Biochemist: How does a binder grip a helical surface made largely of alanine and leucine, with only scattered polar groups to aim at? That is the problem posed by Transmembrane protein 256 homolog, from Pentapetalae.

The target sequence is: MPLSPLLPRPKLKRNQAMNPRLWHKVAAISGIAALGLGTYGSHGFKPNDPTYKQVWQTASLYHLVHTAALLAAPLTKHPNIFGGLLTAGIMAFSGTCYVVAYLEDRSYSRLAPFGGFAFIGAWASLLF

The starting minibinder, 78 residues long, is: MKTKKEKIKEIAIDSFHLAAIDGALALLDILEEYYEENLDGEDGEDAEIALITIRALKKGLKKMRKETQKELDELLNS

In silico complex, binder last:
């Protein structure tokens, strides 16, 4: 049986310094979390002060939007910078906003600006 | 009971959220087409993971869009 399927596939490499599966896996994990937290926000989250429902919805929107951007990370010139900064932004911005909304205590919001800077850094990294 | 100022602010926020959702859906449509063309390629397993994620995100964003549009319509009609 001639099993040598000897079509060596030349790898035309662009930005192959990082495994593209990493950012697809990160996006999948983040997406599952975002969809679960969004479902909770729509159906199960009943804050005493209804303004925190808007905070939760904003956190969920930013989480979903930047998770979608993570799927583009393997296509960028610097996937680890773009993907890493997006992930950090999701954790710091959306994570902080979820905590602020759940605890109904805006004093926890001091980390949100750092998440915003991480997002800005991610988008800016596309210029290099 | 909402004041006129609070109502106008909520309309602006909901309008912004709708625009952001539509932008993300447009990006996901482009990425979906890209990964569908790569299913049979060397990275087909990676494309499959990406496509499953894209389709789940689109469903969640479309649901959020419906809810946000409904909220905006109620504000505009009150």
């Amino acid at each position: 049986m001639p099993l040598s399927p000897l079509l060596p596939r030349p790898k035309l490499k662009r930005n192959q310094a990082m495994n593209p599966r990493l950012w697809h896996k990160v996006a999948a994990i983040s997406g599952i979390a975002a969809l679960g937290l969004g479902t909770y926000g729509s159906h199960g989250f009943k804050p005493n002060d209804p303004t925190y429902k808007q905070v939760w919805q904003t956190a969920s929107l930013y989480h979903l939007v930047h998770t979608a951007a993570l799927l583009a990370a393997p296509l960028t010139k610097h996937p680890n910078i773009f993907g890493g900064l997006l992930t950090a932004g999701i954790m710091a911005f959306s994570g902080t906003c979820y905590v602020v909304a759940y605890l109904e205590d805006r004093s926890y919001s001091r980390l949100a600006p750092f998440g915003g800077f991480a997002f800005i850094g991610a988008w800016a990294s596309l210029l290099f | 009971m909402k004041t006129k100022k609070e109502k106008i602010k909520e309309i602006a926020i909901d309008s912004f959220h709708l625009a952001a959702i539509d932008g993300a859906l447009a990006l996901l449509d482009i990425l979906e087409e890209y990964y569908e063309e790569n299913l049979d390629g060397e990275d087909g397993e990676d494309a499959e993971i990406a496509l499953i994620t894209i389709r789940a995100l689109k469903k969640g964003l479309k649901k959020m869009r419906k809810e946000t549009q409904k909220e905006l319509d109620e504000l505009l009609n009150s």

Structural biologist: It lays two helices against that surface. Every structure and outcome here is computed, and none is measured. Each round mutates the current lead, the best design so far.

Biochemist: What's the verdict on A56Y/E67D?

Structural biologist: On binder helix 2, A56 grazes target L35 and E67 hydrogen-bonds to target S42. The prediction is neutral, with binding about unchanged, so the starting design stays. Y56 lies against target A28, G31, I32 and L35 and hydrogen-bonds to the A28 backbone, while the shorter D67 scarcely reaches S42. A gain and a loss may cancel.

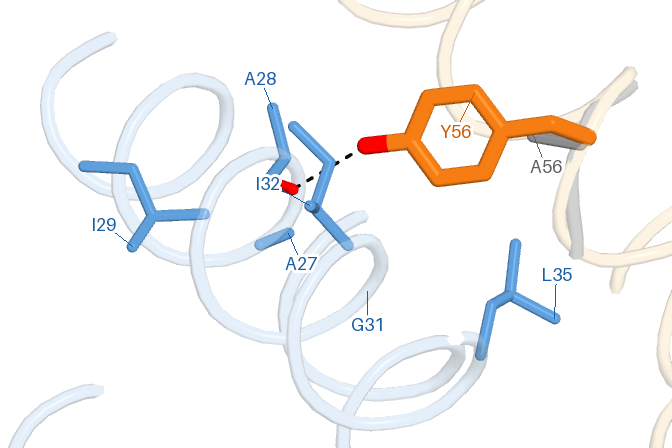
A56Y, with the old side chain gray, the new one orange and target residues including A28, G31, I32 and L35 blue. The close-ups each come from a single predicted structure, whose polar contacts are dashed; some don't hold up in repeat predictions, and the text doesn't count them.

Biochemist: Should I prioritize L31F/Y34F/D46A when choosing binders to make?

Structural biologist: On helix 1, L31 rests on target L71 and A72, and Y34 on target L75. On helix 2, D46 forms a salt bridge with target R21 and a backbone hydrogen bond to target H24. Deprioritize it, as predicted binding falls sharply. No reliable pose emerges. Lost charge pairing or crowding at position 31 could be responsible.

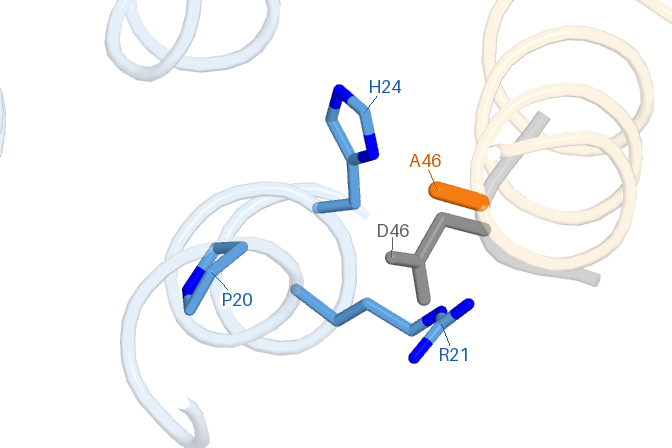
D46A beside target P20, R21 and H24.

Biochemist: Characterise the outcome of Y35W.

Structural biologist: Y35, on helix 1, sits against target H24 and hydrogen-bonds to both H24 and the target's L71 backbone. Modelled binding is impaired. Tryptophan keeps the H24 packing but makes neither bond, suggesting that the tyrosine hydroxyl supplies something a larger ring cannot.

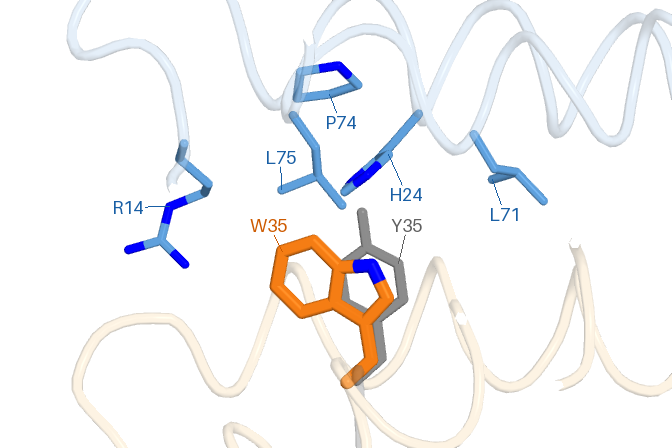
Y35W near target H24, L71, P74 and L75.

Biochemist: I'm deciding whether to order Y35K/I54Y. Does it bind better or worse than the current lead?

Structural biologist: Y35 bridges target H24 and L71, and I54 on helix 2 skims that same leucine. Expected binding is far worse. The binder cannot be placed with confidence. Losing the tyrosine bridge plausibly contributes, though added bulk at 54 may too.

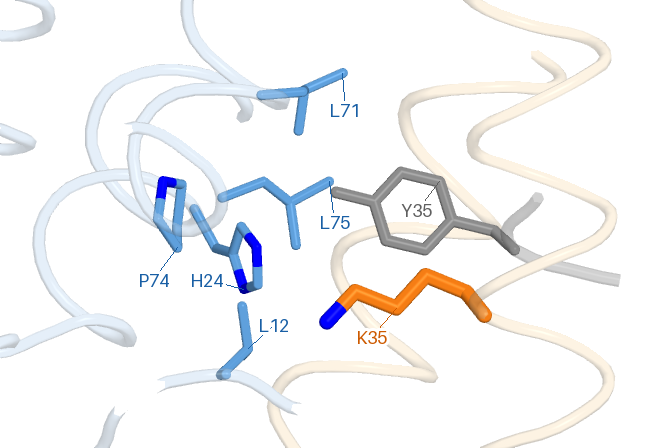
Y35K with target H24, L71, P74 and L75.

Biochemist: What's the verdict on L28F?

Structural biologist: L28, on helix 1, covers target A68. The prediction is strongly unfavourable, with much weaker binding. There is no trustworthy pose to inspect, but a rigid ring may not fit where the helices approach so closely.

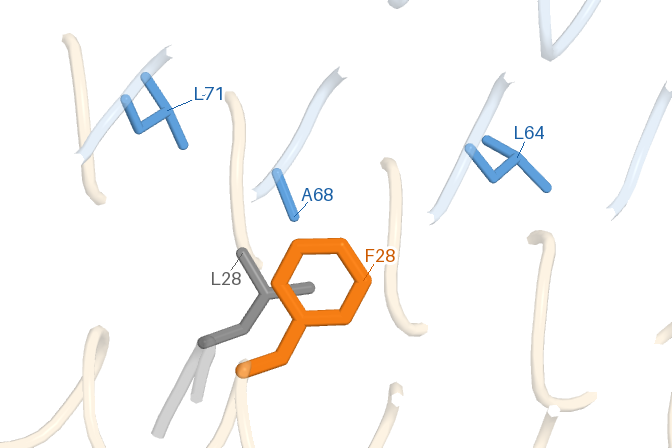
L28F facing target L64, A68 and L71.

Biochemist: Should I prioritize A24G/N38A?

Structural biologist: Both lie on helix 1, where A24 meets target V65 and N38 has no stable partner on the target. Yes, predicted binding rises, and this becomes the current lead. Neither new residue holds a target contact, but binder I54 now settles on target L71. Removing a methyl might let the helices reseat, or A38 might stabilize its helix.

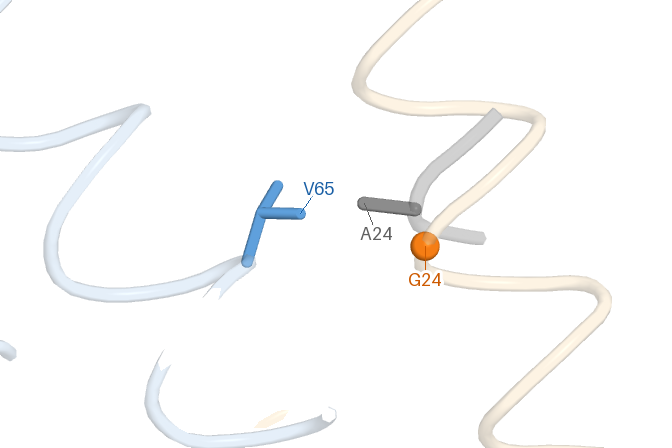
A24G opposite target V65.

Biochemist: Characterise the outcome of L28I/E37D/L57I.

Structural biologist: L28 touches target A68, L57 on helix 2 covers target T67 and A68, and E37 on helix 1 makes no lasting contact. Computed binding is severely impaired. Both isoleucines keep those partners, I57 adds target L64, and D37 stays unengaged, while binder I49 loses target H24. Branching close to the backbone may suit this snug patch poorly, and aspartate may weaken the helix.

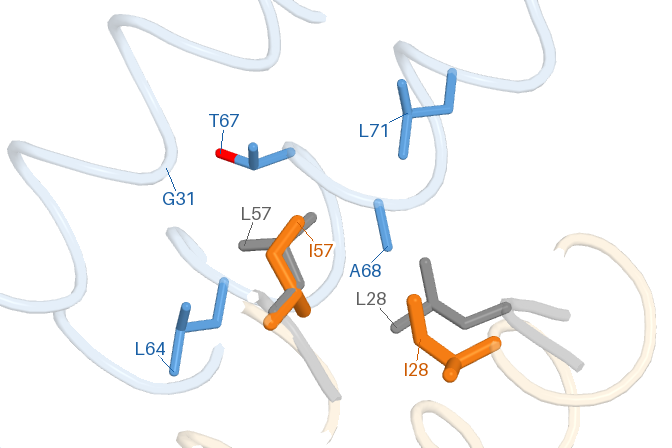
L57I and L28I around target L64, T67 and A68.

Biochemist: Would L27F/G41R/A47L bind better or worse?

Structural biologist: On helix 1, L27 lies over target A68 and A69, and G41 brushes target R9. A47, on helix 2, has no consistent contact. Predicted binding is better, so all three carry forward. F27 covers the same alanines, while R41 and L47 find no steady partner. Binder D46 gains packing with target H24, though binder I21, L31 and I49 lose some packing. A flat ring may cover small alanines well, but its contribution isn't isolated.

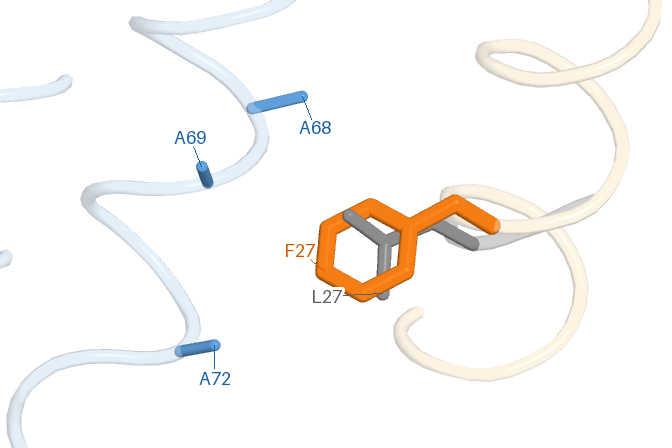
L27F over target A68, A69 and A72.

Biochemist: What's the verdict on A20Q/T53N?

Structural biologist: A20 on helix 1 nestles against target L61, and T53 on helix 2 against target A28 and L71. It is very unfavourable, with far weaker binding predicted. No dependable arrangement appears. Both mutations put amides against nonpolar surface, where they probably shed water without finding hydrogen-bond partners.

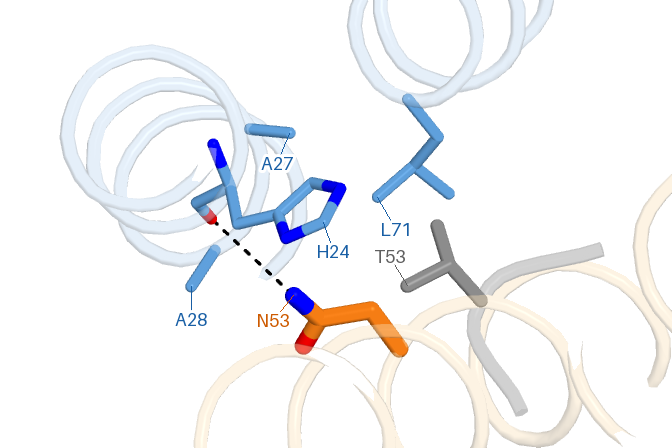
T53N among target H24, A27, A28 and L71.

Biochemist: Does A56G deserve priority?

Structural biologist: A56 still only grazes target L35. There's no particular reason to favor it, as expected binding is about unchanged, and the current lead stays. Glycine grazes L35 too, so the methyl seems to contribute little.

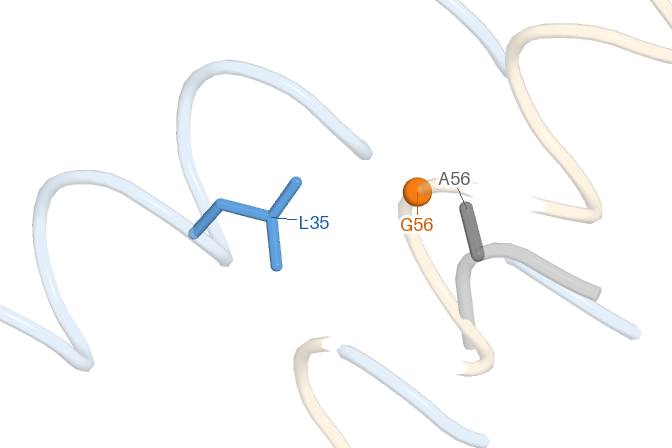
A56G next to target L35.

Biochemist: Characterise the outcome of L28E.

Structural biologist: L28 remains against target A68. Modelled binding improves, making this the current lead. E28 still contacts A68. Binder L31 regains target A72, Y35 adds packing with target L71, and L39 gains a backbone hydrogen bond to target K11. Glutamate's slim, flexible stem may fit where leucine, isoleucine and phenylalanine are more awkward. The contacts show no role for its charge.

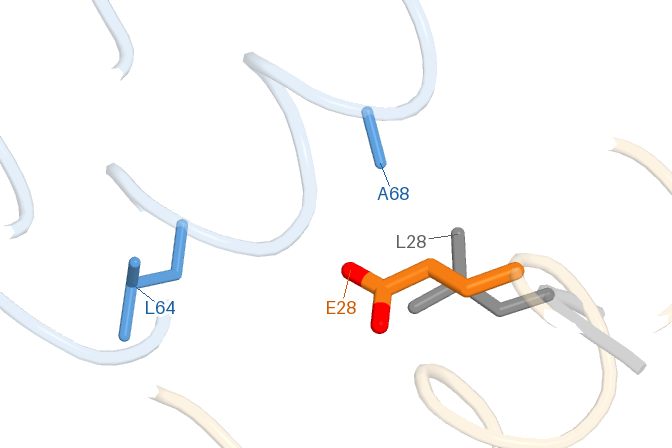
L28E beside target L64 and A68.

Biochemist: If I order I13T/R41G/L57I, should I expect better or worse binding?

Structural biologist: I13 on helix 1 leans on target Q54, R41 now shares a backbone-to-backbone hydrogen bond with target L12, and L57 covers target T67 and A68. Predicted binding drops steeply. T13 keeps Q54, G41 disengages, and I57 again adds target L64. Elsewhere, binder L31 and D46 gain contacts, while Y35, L39 and E42 lose some. L57I now features in two large setbacks, which makes it suspect, though neither tests it alone.

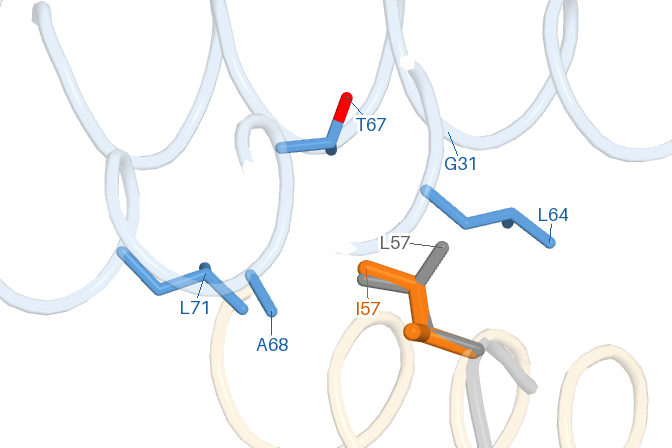
L57I against target L64, T67 and A68.

Biochemist: What's the verdict on F16M/F27W?

Structural biologist: On helix 1, F16 meets target Y62, and F27 covers target A68 and A69. It is strongly unfavourable, with much weaker computed binding. M16 loses steady contact and W27 hardly reaches the alanines. Binder A20, L31 and Y35 also lose packing. Tryptophan may wedge the helix away, and losing the aromatic pairing at 16 could compound that.

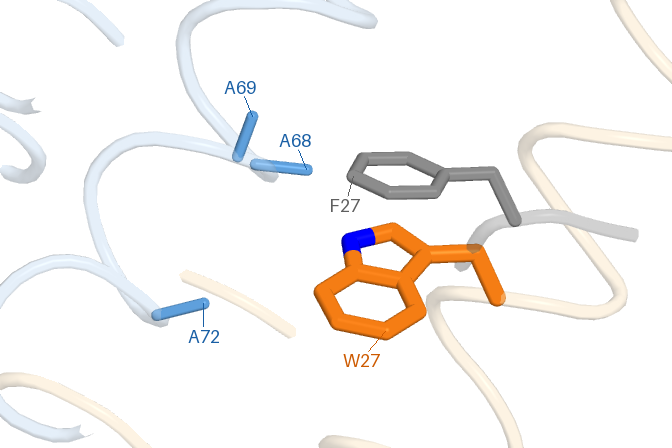
F27W near target A68, A69 and A72.

Biochemist: Should I prioritize I13V/D40R/E71Q?

Structural biologist: I13 contacts target Q54, D40 on helix 1 brushes target K11, and E71 on helix 2 hydrogen-bonds to target Q57. Yes, expected binding rises, and this becomes the current lead. V13 and Q71 keep those interactions, R40 has no stable partner, and binder L39 loses its bond to K11. The contacts don't explain the gain.

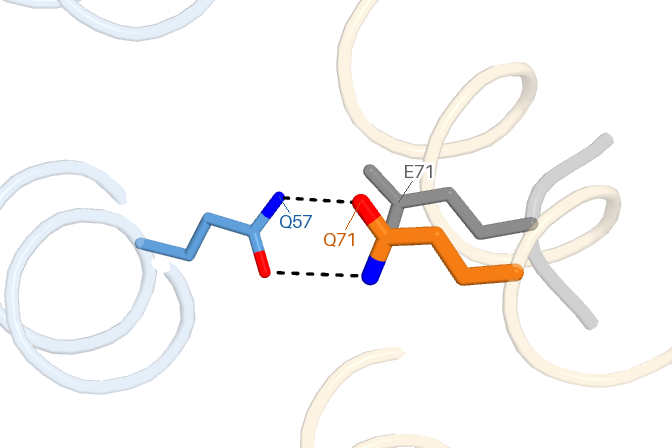
E71Q alongside target Q57.

Biochemist: Characterise the outcome of I21V/F27P/Y35I.

Structural biologist: Along helix 1, I21 skims target L61, F27 covers target A68 and A69, and Y35 bridges target H24 and L71. Predicted binding is badly impaired. The pose becomes uncertain. Proline probably disrupts the helix, and isoleucine cannot supply tyrosine's hydrogen bonds, but their effects can't be separated.

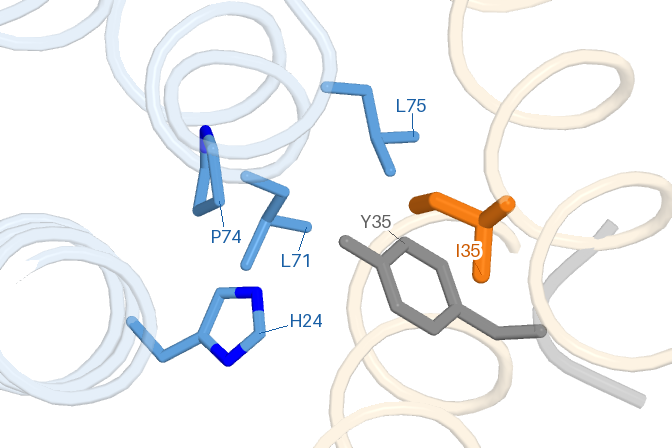
Y35I with target H24, L71, P74 and L75.

Biochemist: Is H17R/A56S better or worse than the current lead?

Structural biologist: H17 on helix 1 fits against target Q57, T58 and L61, hydrogen-bonding to T58, while A56 grazes target L35. It is worse, with a drop in modelled binding. R17 hydrogen-bonds to target Q54 and T58 but loses the packing, and binder E10 and V13 lose their hold on Q54. S56 still grazes L35. Since position 56 tolerates other residues, losing the histidine ring is the likelier cause.

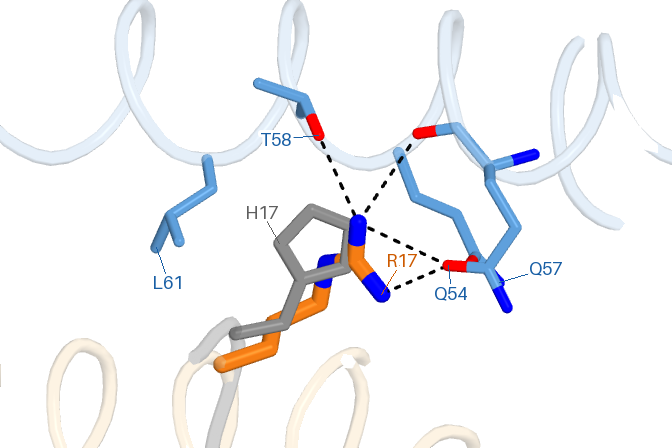
H17R among target Q54, Q57, T58 and L61.

Biochemist: Which design comes out best overall?

Structural biologist: The one carrying I13V/A24G/L27F/L28E/N38A/D40R/G41R/A47L/E71Q. Its predicted binding is far better than the starting design's, and its interface is confidently modelled.

Its sequence is: MKTKKEKIKEIAVDSFHLAAIDGGLAFEDILEEYYEEALRREDGEDLEIALITIRALKKGLKKMRKETQKQLDELLNS

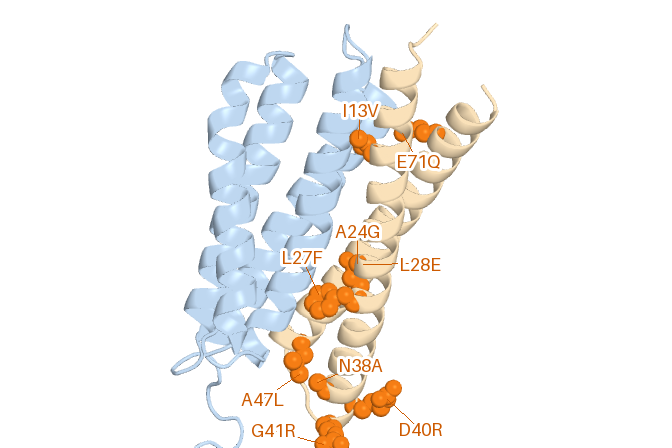
The final complex, with the target pale blue, the binder pale orange and side chains that differ from the start as orange spheres.

Biochemist: So what does this target want from a binder?

Structural biologist: The predictions favor a closely fitted, mostly nonpolar centre. Around target A68, that means phenylalanine at binder position 27, a slender glutamate at 28 and leucine at 57. Binder L31 covers target A72, T53 and I54 meet target L71, and a small A20 accommodates target L61.

Toward one end, they favor binder Y35, whose ring and hydroxyl link target H24 and L71, with acidic E42 and D46 pairing with target R14. Toward the other, they favor an aromatic F16 against target Y62, and H17, which combines packing with a hydrogen bond to target T58. Binder position 56 appears permissive.

The clearest things to avoid are phenylalanine at 28 and tryptophan at 35, each predicted to weaken binding alone. Combined mutations also argue, less directly, against tryptophan or proline at 27, isoleucine at 28 or 57, amides at 20 and 53, arginine at 17, and giving up F16, Y35 or D46.